User: A tryptophan in a loop of the target, a STAS domain-containing protein from Actinomadura, sits at the site I want a minibinder to cover.

The target sequence is: MTGLAVERPPGRGDLRERSALLRLDGTFEPPYLVVDGDVDIGTLAMFTAALSRMLAHGSGDVWVDAERLRFIDVGGLRAIASAACRLGLQDRRLVLRAVAPHLVDLMDLVGWSQIANLVMLAREPRAVREAPPAGAAG

The 79-residue starting binder is: PPEEVVRELDRRFRSFFKGVTTPKEKRAYKKVRKYYPQIIAALEHGQLSPEEARNALRNLKRDYAEALDDPELLARVDA

This is the structural model for those sequences.
């Protein structure tokens, strides 16, 4: 047993990564990543790698669903900010969905809420319909 | 070095956040109490540069002064 999940089957999810504290499930078409758990020093590498894979596929906006994101430290927020900047170079946006208020606060404090092409959508149960675009649009 | 920047930030923090006594100040201070340790931890772990950490503290001071609607305190944010 020597490596990462090299035997990942094709099918249901294009990206599926797991640890004790973080679960990531994503599709590349459309680019949509669900983040469940904690992003901290112990899971940052896994999170950053997943973001890089999401950015490498598709030509439309990349959605990151934070509804089940329980905790994220400044390193994780930097990874998101960095991904948004990279997408901006291609006229694409990173859409961070269902953001808890404390994540918005921390982004504002560290100065990354005004990064070009980063969209943060508040955690609102039923007030606004906000969904990724159907299919990958370029 | 990080420890020197942390000491600088702690001095600026203590100088600015004196006398948190009224109910309005205590409510506004909840955000400060929650996030200042995270700014410091991020600096210590190399997740923020010294300049980014200084800016984060400046933003925290500004948010506090704005929550209090206190223009004299707001004028001291960059002091």
């Amino acid at each position: 047993m020597t490596g990462l999940a090299v035997e990942r089957p094709p099918g249901r999810g294009d990206l599926r990564e797991r640890s004790a504290l973080l679960r990531l499930d994503g599709t590349f078409e459309p680019p949509y990543l669900v983040v469940d758990g904690d992003v901290d020093i112990g899971t940052l590498a896994m999170f950053t790698a997943a973001l890089s894979r999401m950015l490498a596929h598709g030509s439309g906006d990349v959605w990151v669903d934070a509804e089940r994101l329980r905790f994220i430290d400044v390193g994780g927020l930097r990874a998101i900010a960095s991904a948004a900047c990279r997408l901006g170079l291609q006229d694409r946006r990173l859409v961070l969905r269902a953001v808890a208020p404390h994540l918005v606060d921390l982004m504002d404090l560290v100065g990354w809420s005004q990064i070009a092409n980063l969209v943060m959508l508040a955690r609102e149960p039923r007030a606004v319909r906000e969904a990724p675009p159907a299919g990958a649009a370029g | 070095p990080p420890e020197e920047v942390v000491r600088e930030l702690d001095r600026r923090f203590r100088s600015f956040f004196k006398g948190v006594t009224t109910p309005k100040e205590k409510r506004a201070y909840k955000k400060v109490r929650k996030y200042y340790p995270q700014i410091i931890a991020a600096l210590e772990h190399g997740q923020l540069s010294p300049e980014e950490a200084r800016n984060a503290l400046r933003n925290l001071k500004r948010d506090y002064a704005e929550a209090l609607d206190d223009p004299e305190l707001l004028a001291r944010v960059d002091a």

How do they meet?

Advisor: The target's tryptophan, W112, accompanies the nonpolar V74, L106, L109 and V110 and the polar D73, R78, H102 and D105. The binder faces them with helix 2, helix 3 and the connecting loop. Every structure and binding outcome here comes from computation, not experiment.

User: How does Y64F change binding?

Advisor: It boosts predicted binding and becomes the running best. Neither ring at this helix 3 position keeps contact with the target. Binder A56 newly meets target V110, so any benefit from removing the hydroxyl is probably indirect.

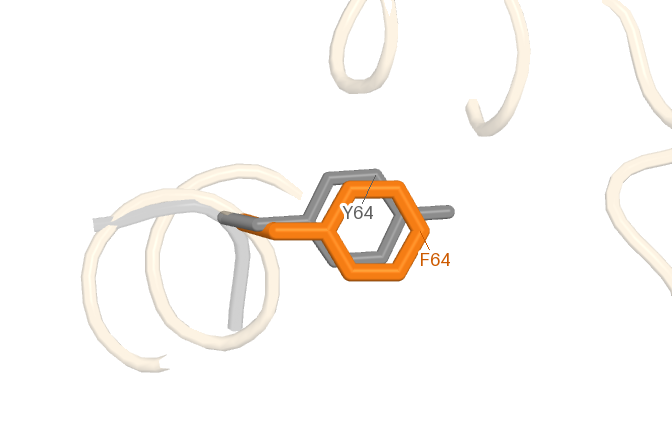
Y64F, with no target residue close enough to draw; close-ups show old side chains gray, new ones orange and target residues blue. Throughout, dashed lines are the polar contacts of just the one model drawn; the discussion ignores those that don't recur across predictions.

User: Does L48R make a better or a worse binder?

Advisor: A far worse one, by prediction. Leucine in the binder's loop nestles against target V74, V110 and W112, while the arginine variant cannot be placed reliably. A charge probably suits that greasy pocket poorly, especially near target R78.

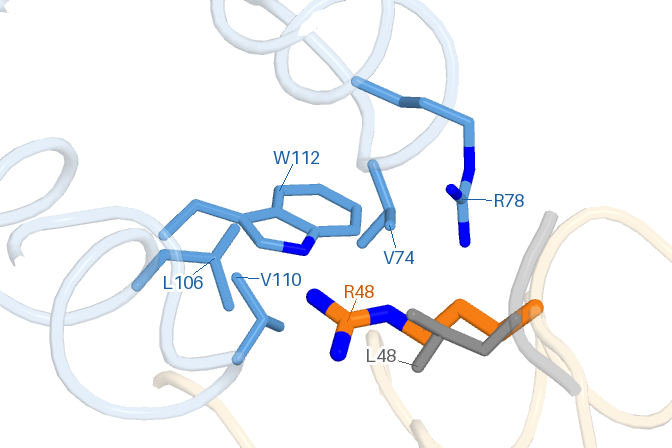
L48R overlaid on the earlier pose, with target V74, R78, L106, V110 and W112.

User: Is binding preserved, improved or reduced with L48I and N59Q?

Advisor: Greatly reduced in the prediction. Of leucine's three partners, isoleucine keeps only target W112. On helix 3, glutamine still touches target L109 but loses asparagine's hydrogen bond to its backbone. Binder Y35 also loses its bond to target D105, and new contacts from binder E52 and A56 apparently cannot compensate. Shape and reach seem important, though either mutation could be responsible.

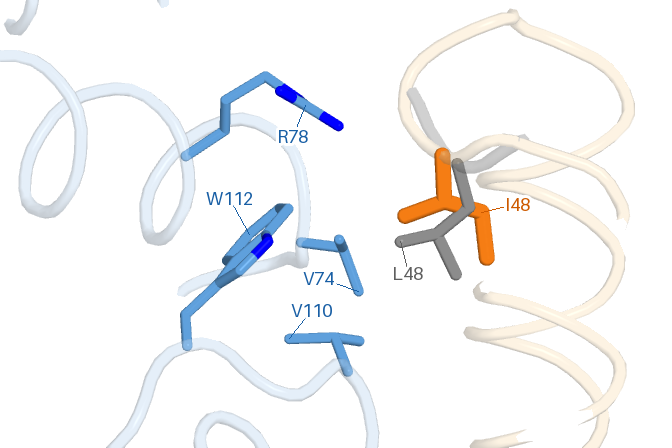
L48I, the old binder overlaid on the new pose, with target V74, R78, V110 and W112.

User: Could K34Y with E44R boost affinity?

Advisor: Yes, predicted affinity rises, and this becomes the running best. Both lie on helix 2. Tyrosine rests against target H102 as lysine did, perhaps offering a broader surface, while position 44 has no lasting target contact either way. Neither mutation can take sole credit.

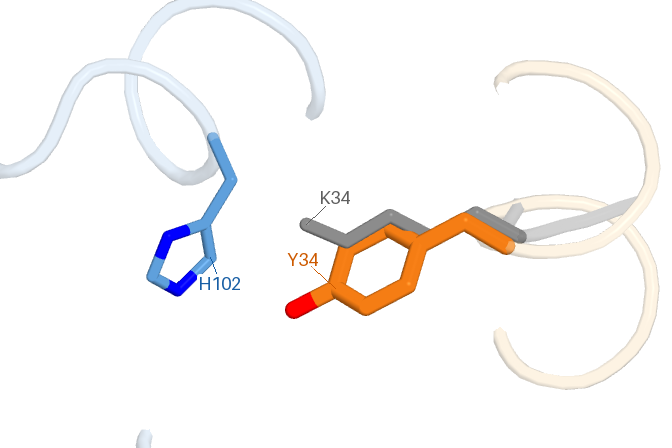
K34Y beside target H102.

User: Is binding gained or reduced with L48T and E52D?

Advisor: Sharply reduced, the prediction says, with no dependable placement. Threonine offers less nonpolar surface to the target's V74, V110 and W112 pocket. Aspartate on helix 3 keeps the charge but may be too short for glutamate's salt bridge with target R78.

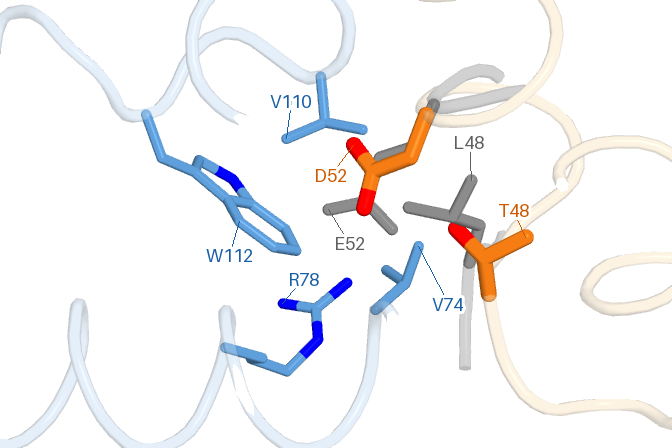
L48T and E52D overlaid on the earlier pose, with target V74, R78, V110 and W112.

User: Is the variant with Y34H and E52K a stronger binder?

Advisor: No, it is predicted to be far weaker, and its position is uncertain. Histidine shrinks the ring that meets target H102, and lysine puts a positive charge where glutamate pairs with target R78. Repulsion is plausible, but the pair does not isolate it.

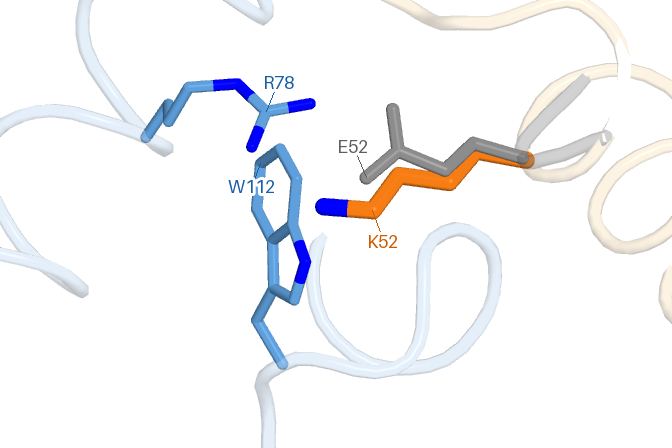
E52K overlaid on the earlier pose, with target R78 and W112.

User: What do Y34S and Q47M do to binding?

Advisor: They erode predicted binding severely. Serine loses the contact with target H102. In the loop, methionine keeps the contact with target G75 and the backbone hydrogen bond to R78, but cannot make the hydrogen bond to target D73 that glutamine forms in the running best. Either loss may contribute.

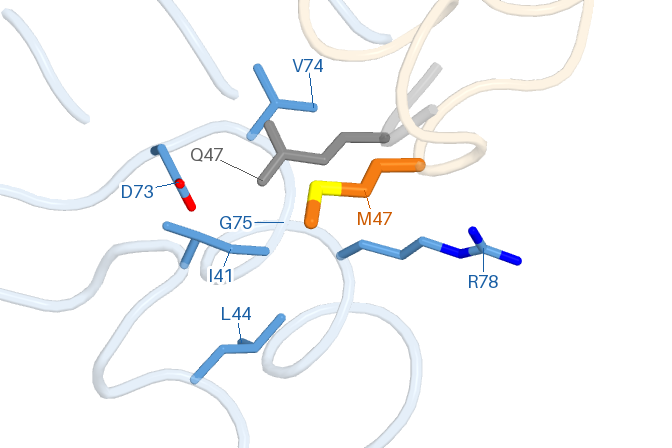
Q47M with target I41, L44, D73, V74, G75 and R78.

User: Is the binder better or worse with E52Q?

Advisor: Worse, as modelled. The salt bridge with target R78 disappears, and glutamine only grazes W112, although the backbone of binder G46 gains a hydrogen bond to R78. Since the two side chains are similar in size, the negative charge appears to matter.

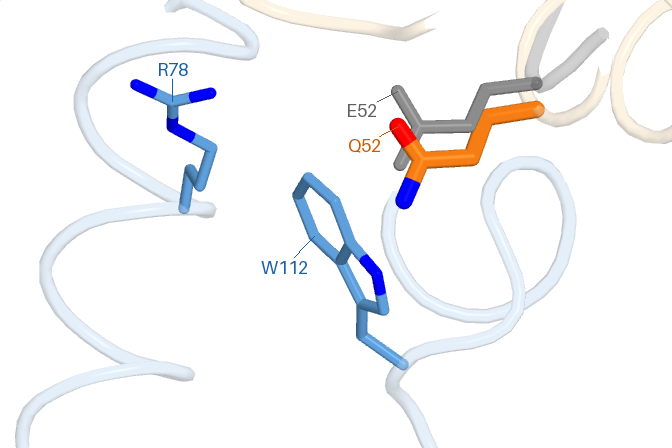
E52Q with target R78 and W112.

User: Does V32A preserve, improve or reduce binding?

Advisor: It reduces predicted binding. This helix 2 position has no persistent target contact with either residue, yet binder A56 loses touch with target V110. Valine may support the binder's own fold, but the contacts do not establish that.

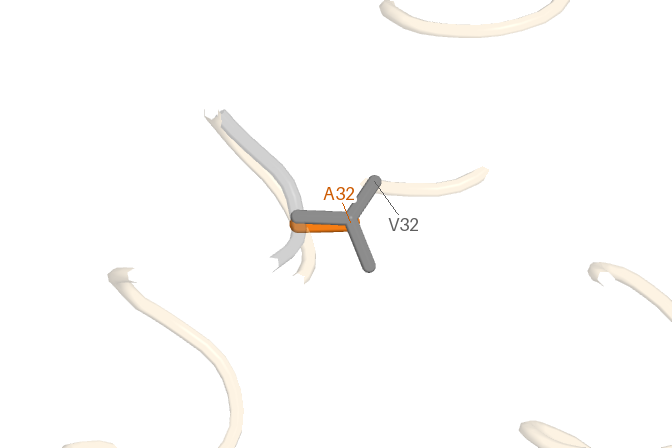
V32A, the old binder overlaid on the new pose, with no target residue close enough to draw.

User: Could Q38I and H45R raise affinity?

Advisor: Yes, computed affinity improves, making this the running best. On helix 2, glutamine only brushes target V74 and L106, whereas isoleucine settles against L106, a natural nonpolar pairing. Position 45 stays out of steady contact. Isoleucine is the more visible explanation, though the two mutations are not separated.

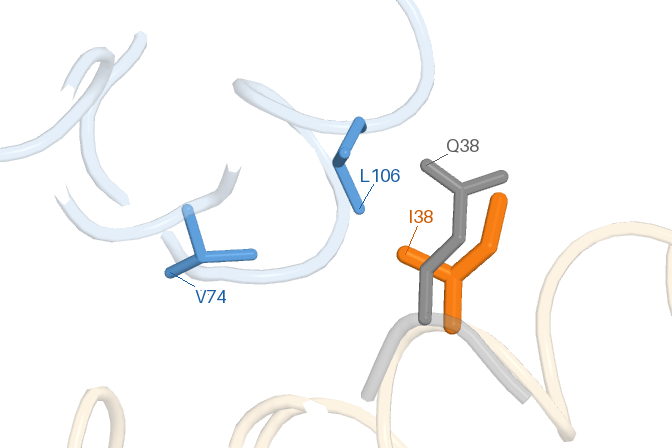
Q38I with target V74 and L106.

User: Do Y35R and Q47E gain or lose binding?

Advisor: They lose a great deal in the prediction, and the binder shifts to a different pose. Tyrosine on helix 2 lies against target H102, D105, L106 and L109, hydrogen bonding to D105 and the H102 backbone. Arginine merely skims target Q90 and D91. Glutamate gives up glutamine's contacts with target D73, V74, G75 and R78, and just grazes R86. Losing the ring or placing an acid near D73 could each disrupt the fit.

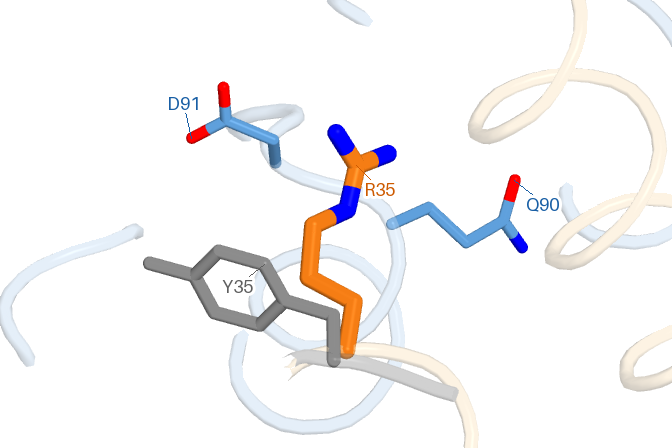
Y35R, the old binder overlaid on the new pose, with target Q90 and D91.

User: Is the binder stronger with Q47V and L60F?

Advisor: No, it is expected to be much weaker, with no trustworthy bound arrangement. Valine cannot supply glutamine's hydrogen bond to target D73, and phenylalanine on helix 3 may be too bulky where leucine meets target L109.

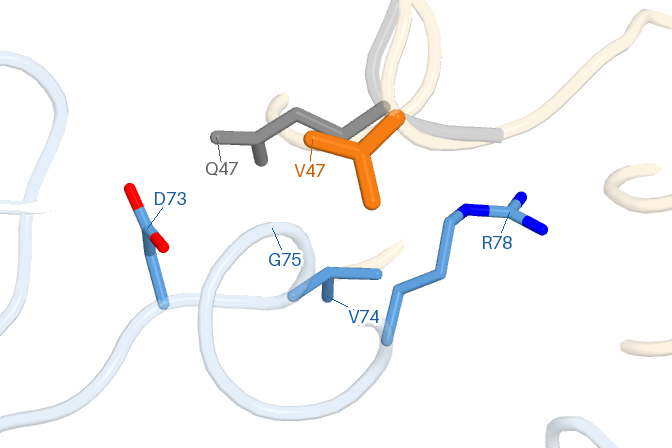
Q47V overlaid on the earlier pose, with target D73, V74, G75 and R78.

User: How does Y34L affect binding?

Advisor: It leaves predicted binding about as is, so the running best keeps tyrosine. Leucine loses the contact with target H102, while binder K31 gains a salt bridge with target D105. Either the ring's contact is worth little or the bridge offsets its loss.

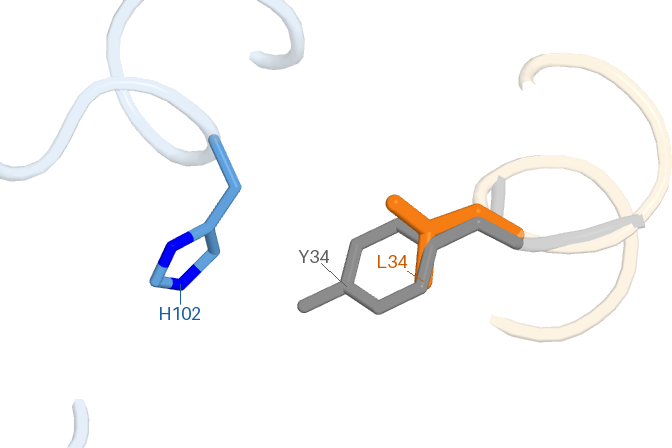
Y34L beside target H102.

User: Do Y34K and Q47S give a better or a worse binder?

Advisor: A worse one, computationally. Lysine hardly reaches target H102. Serine keeps the V74 contact and the backbone bond to R78 but loses target D73 and G75, probably because it is short. Binder K31 picks up target L109, while binder A56 loses V110. Since position 34 tolerates leucine, serine is a reasonable suspect, though not a proven one.

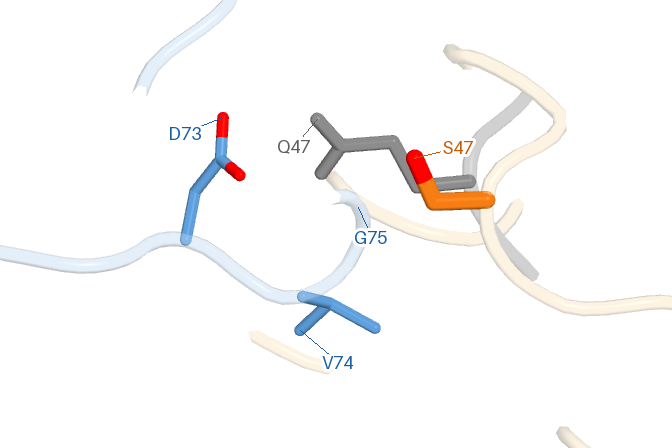
Q47S with target D73, V74 and G75.

User: Is binding preserved, improved or reduced following A42I and A56V?

Advisor: Heavily reduced by prediction, with no convincing placement. Binder A42 on helix 2 touches target V74, and A56 on helix 3 touches target V110. Larger, branched side chains may hold these close surfaces apart.

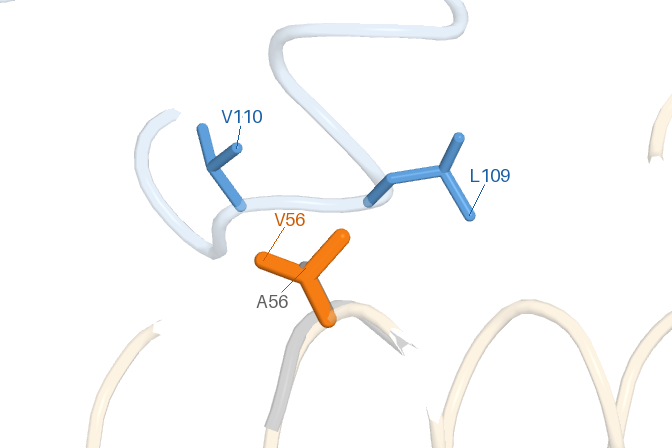
A56V overlaid on the earlier pose, with target L109 and V110.

User: Could Y35I boost affinity?

Advisor: No, predicted affinity falls steeply, and the binder finds no reliable position. Isoleucine is nonpolar but lacks the long, flat ring and the hydroxyl that bonds to target D105 and the H102 backbone. This single mutation suggests that hydrophobicity alone is not enough here.

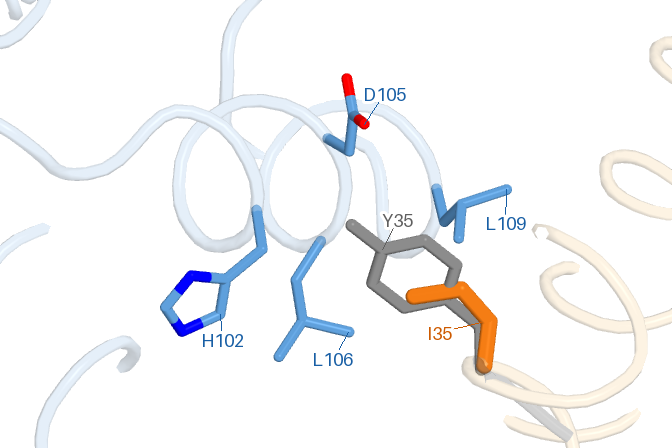
Y35I overlaid on the earlier pose, with target H102, D105, L106 and L109.

User: Is binding gained or reduced with A42F?

Advisor: Much reduced in the model. Phenylalanine reaches target D73 and L106 as well as V74, but binder Q47 loses target G75 and binder L48 loses W112. The ring seems to make its new contacts at the loop's expense.

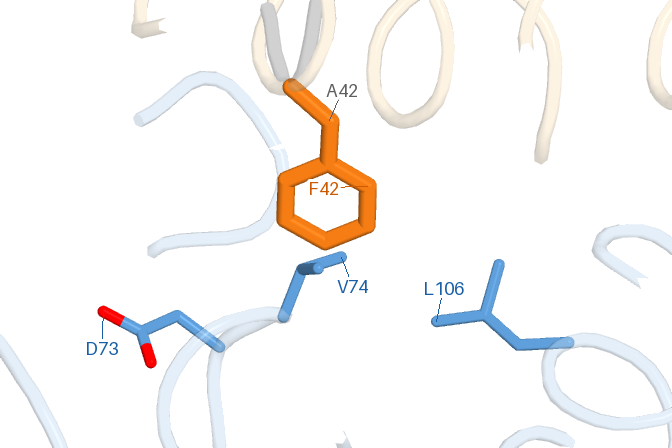
A42F, the old binder overlaid on the new pose, with target D73, V74 and L106.

User: Is the variant with A42I alone a stronger binder?

Advisor: No, it is predicted to be far weaker. Isoleucine still meets target V74, but binder I38 loses target L106, and binder Q47 loses V74 and G75. As with phenylalanine, extra bulk appears to push neighbors off the target.

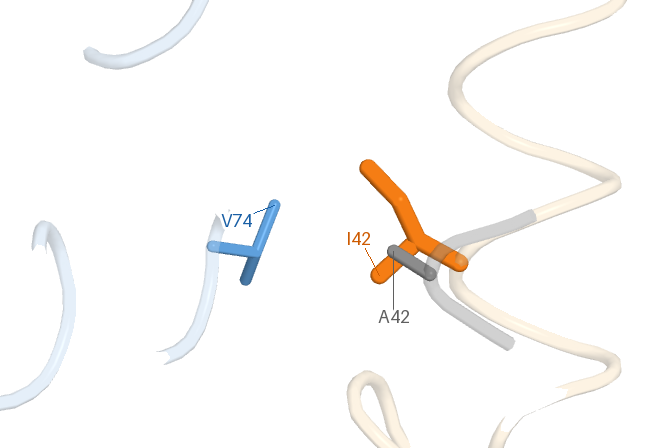
A42I beside target V74.

User: Which design is best overall?

Advisor: The one carrying Y64F, K34Y, E44R, Q38I and H45R. It is predicted to bind far better than the start, with a confidently modelled interface.

Its sequence is: PPEEVVRELDRRFRSFFKGVTTPKEKRAYKKVRYYYPIIIAALRRGQLSPEEARNALRNLKRDFAEALDDPELLARVDA

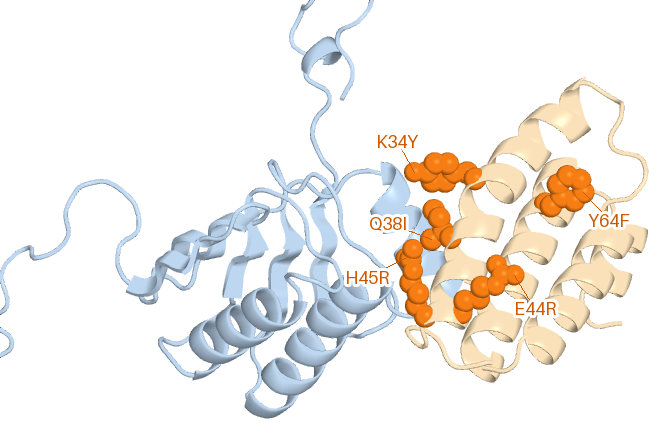
The final complex, with the target pale blue, the binder pale orange and side chains that differ from the start as orange spheres.

User: What does this target want from a binder?

Advisor: The predictions favor tyrosine at binder position 35, covering target L106 and L109 while hydrogen bonding to D105 and the H102 backbone. They favor leucine at 48 for the V74, V110 and W112 pocket, glutamate at 52 opposite R78, and a small alanine at 42 against V74.

With evidence only from paired mutations, they also favor binder Q47 bonding to target D73, I38 against L106, A56 against V110, and N59 and L60 at L109. Position 34 accepts tyrosine or leucine, and away from the interface, V32 and F64 are preferred.

The predictions argue against bulk at 42, a positive charge at 48, removing the negative charge at 52, and trading the tyrosine at 35 for a merely greasy side chain.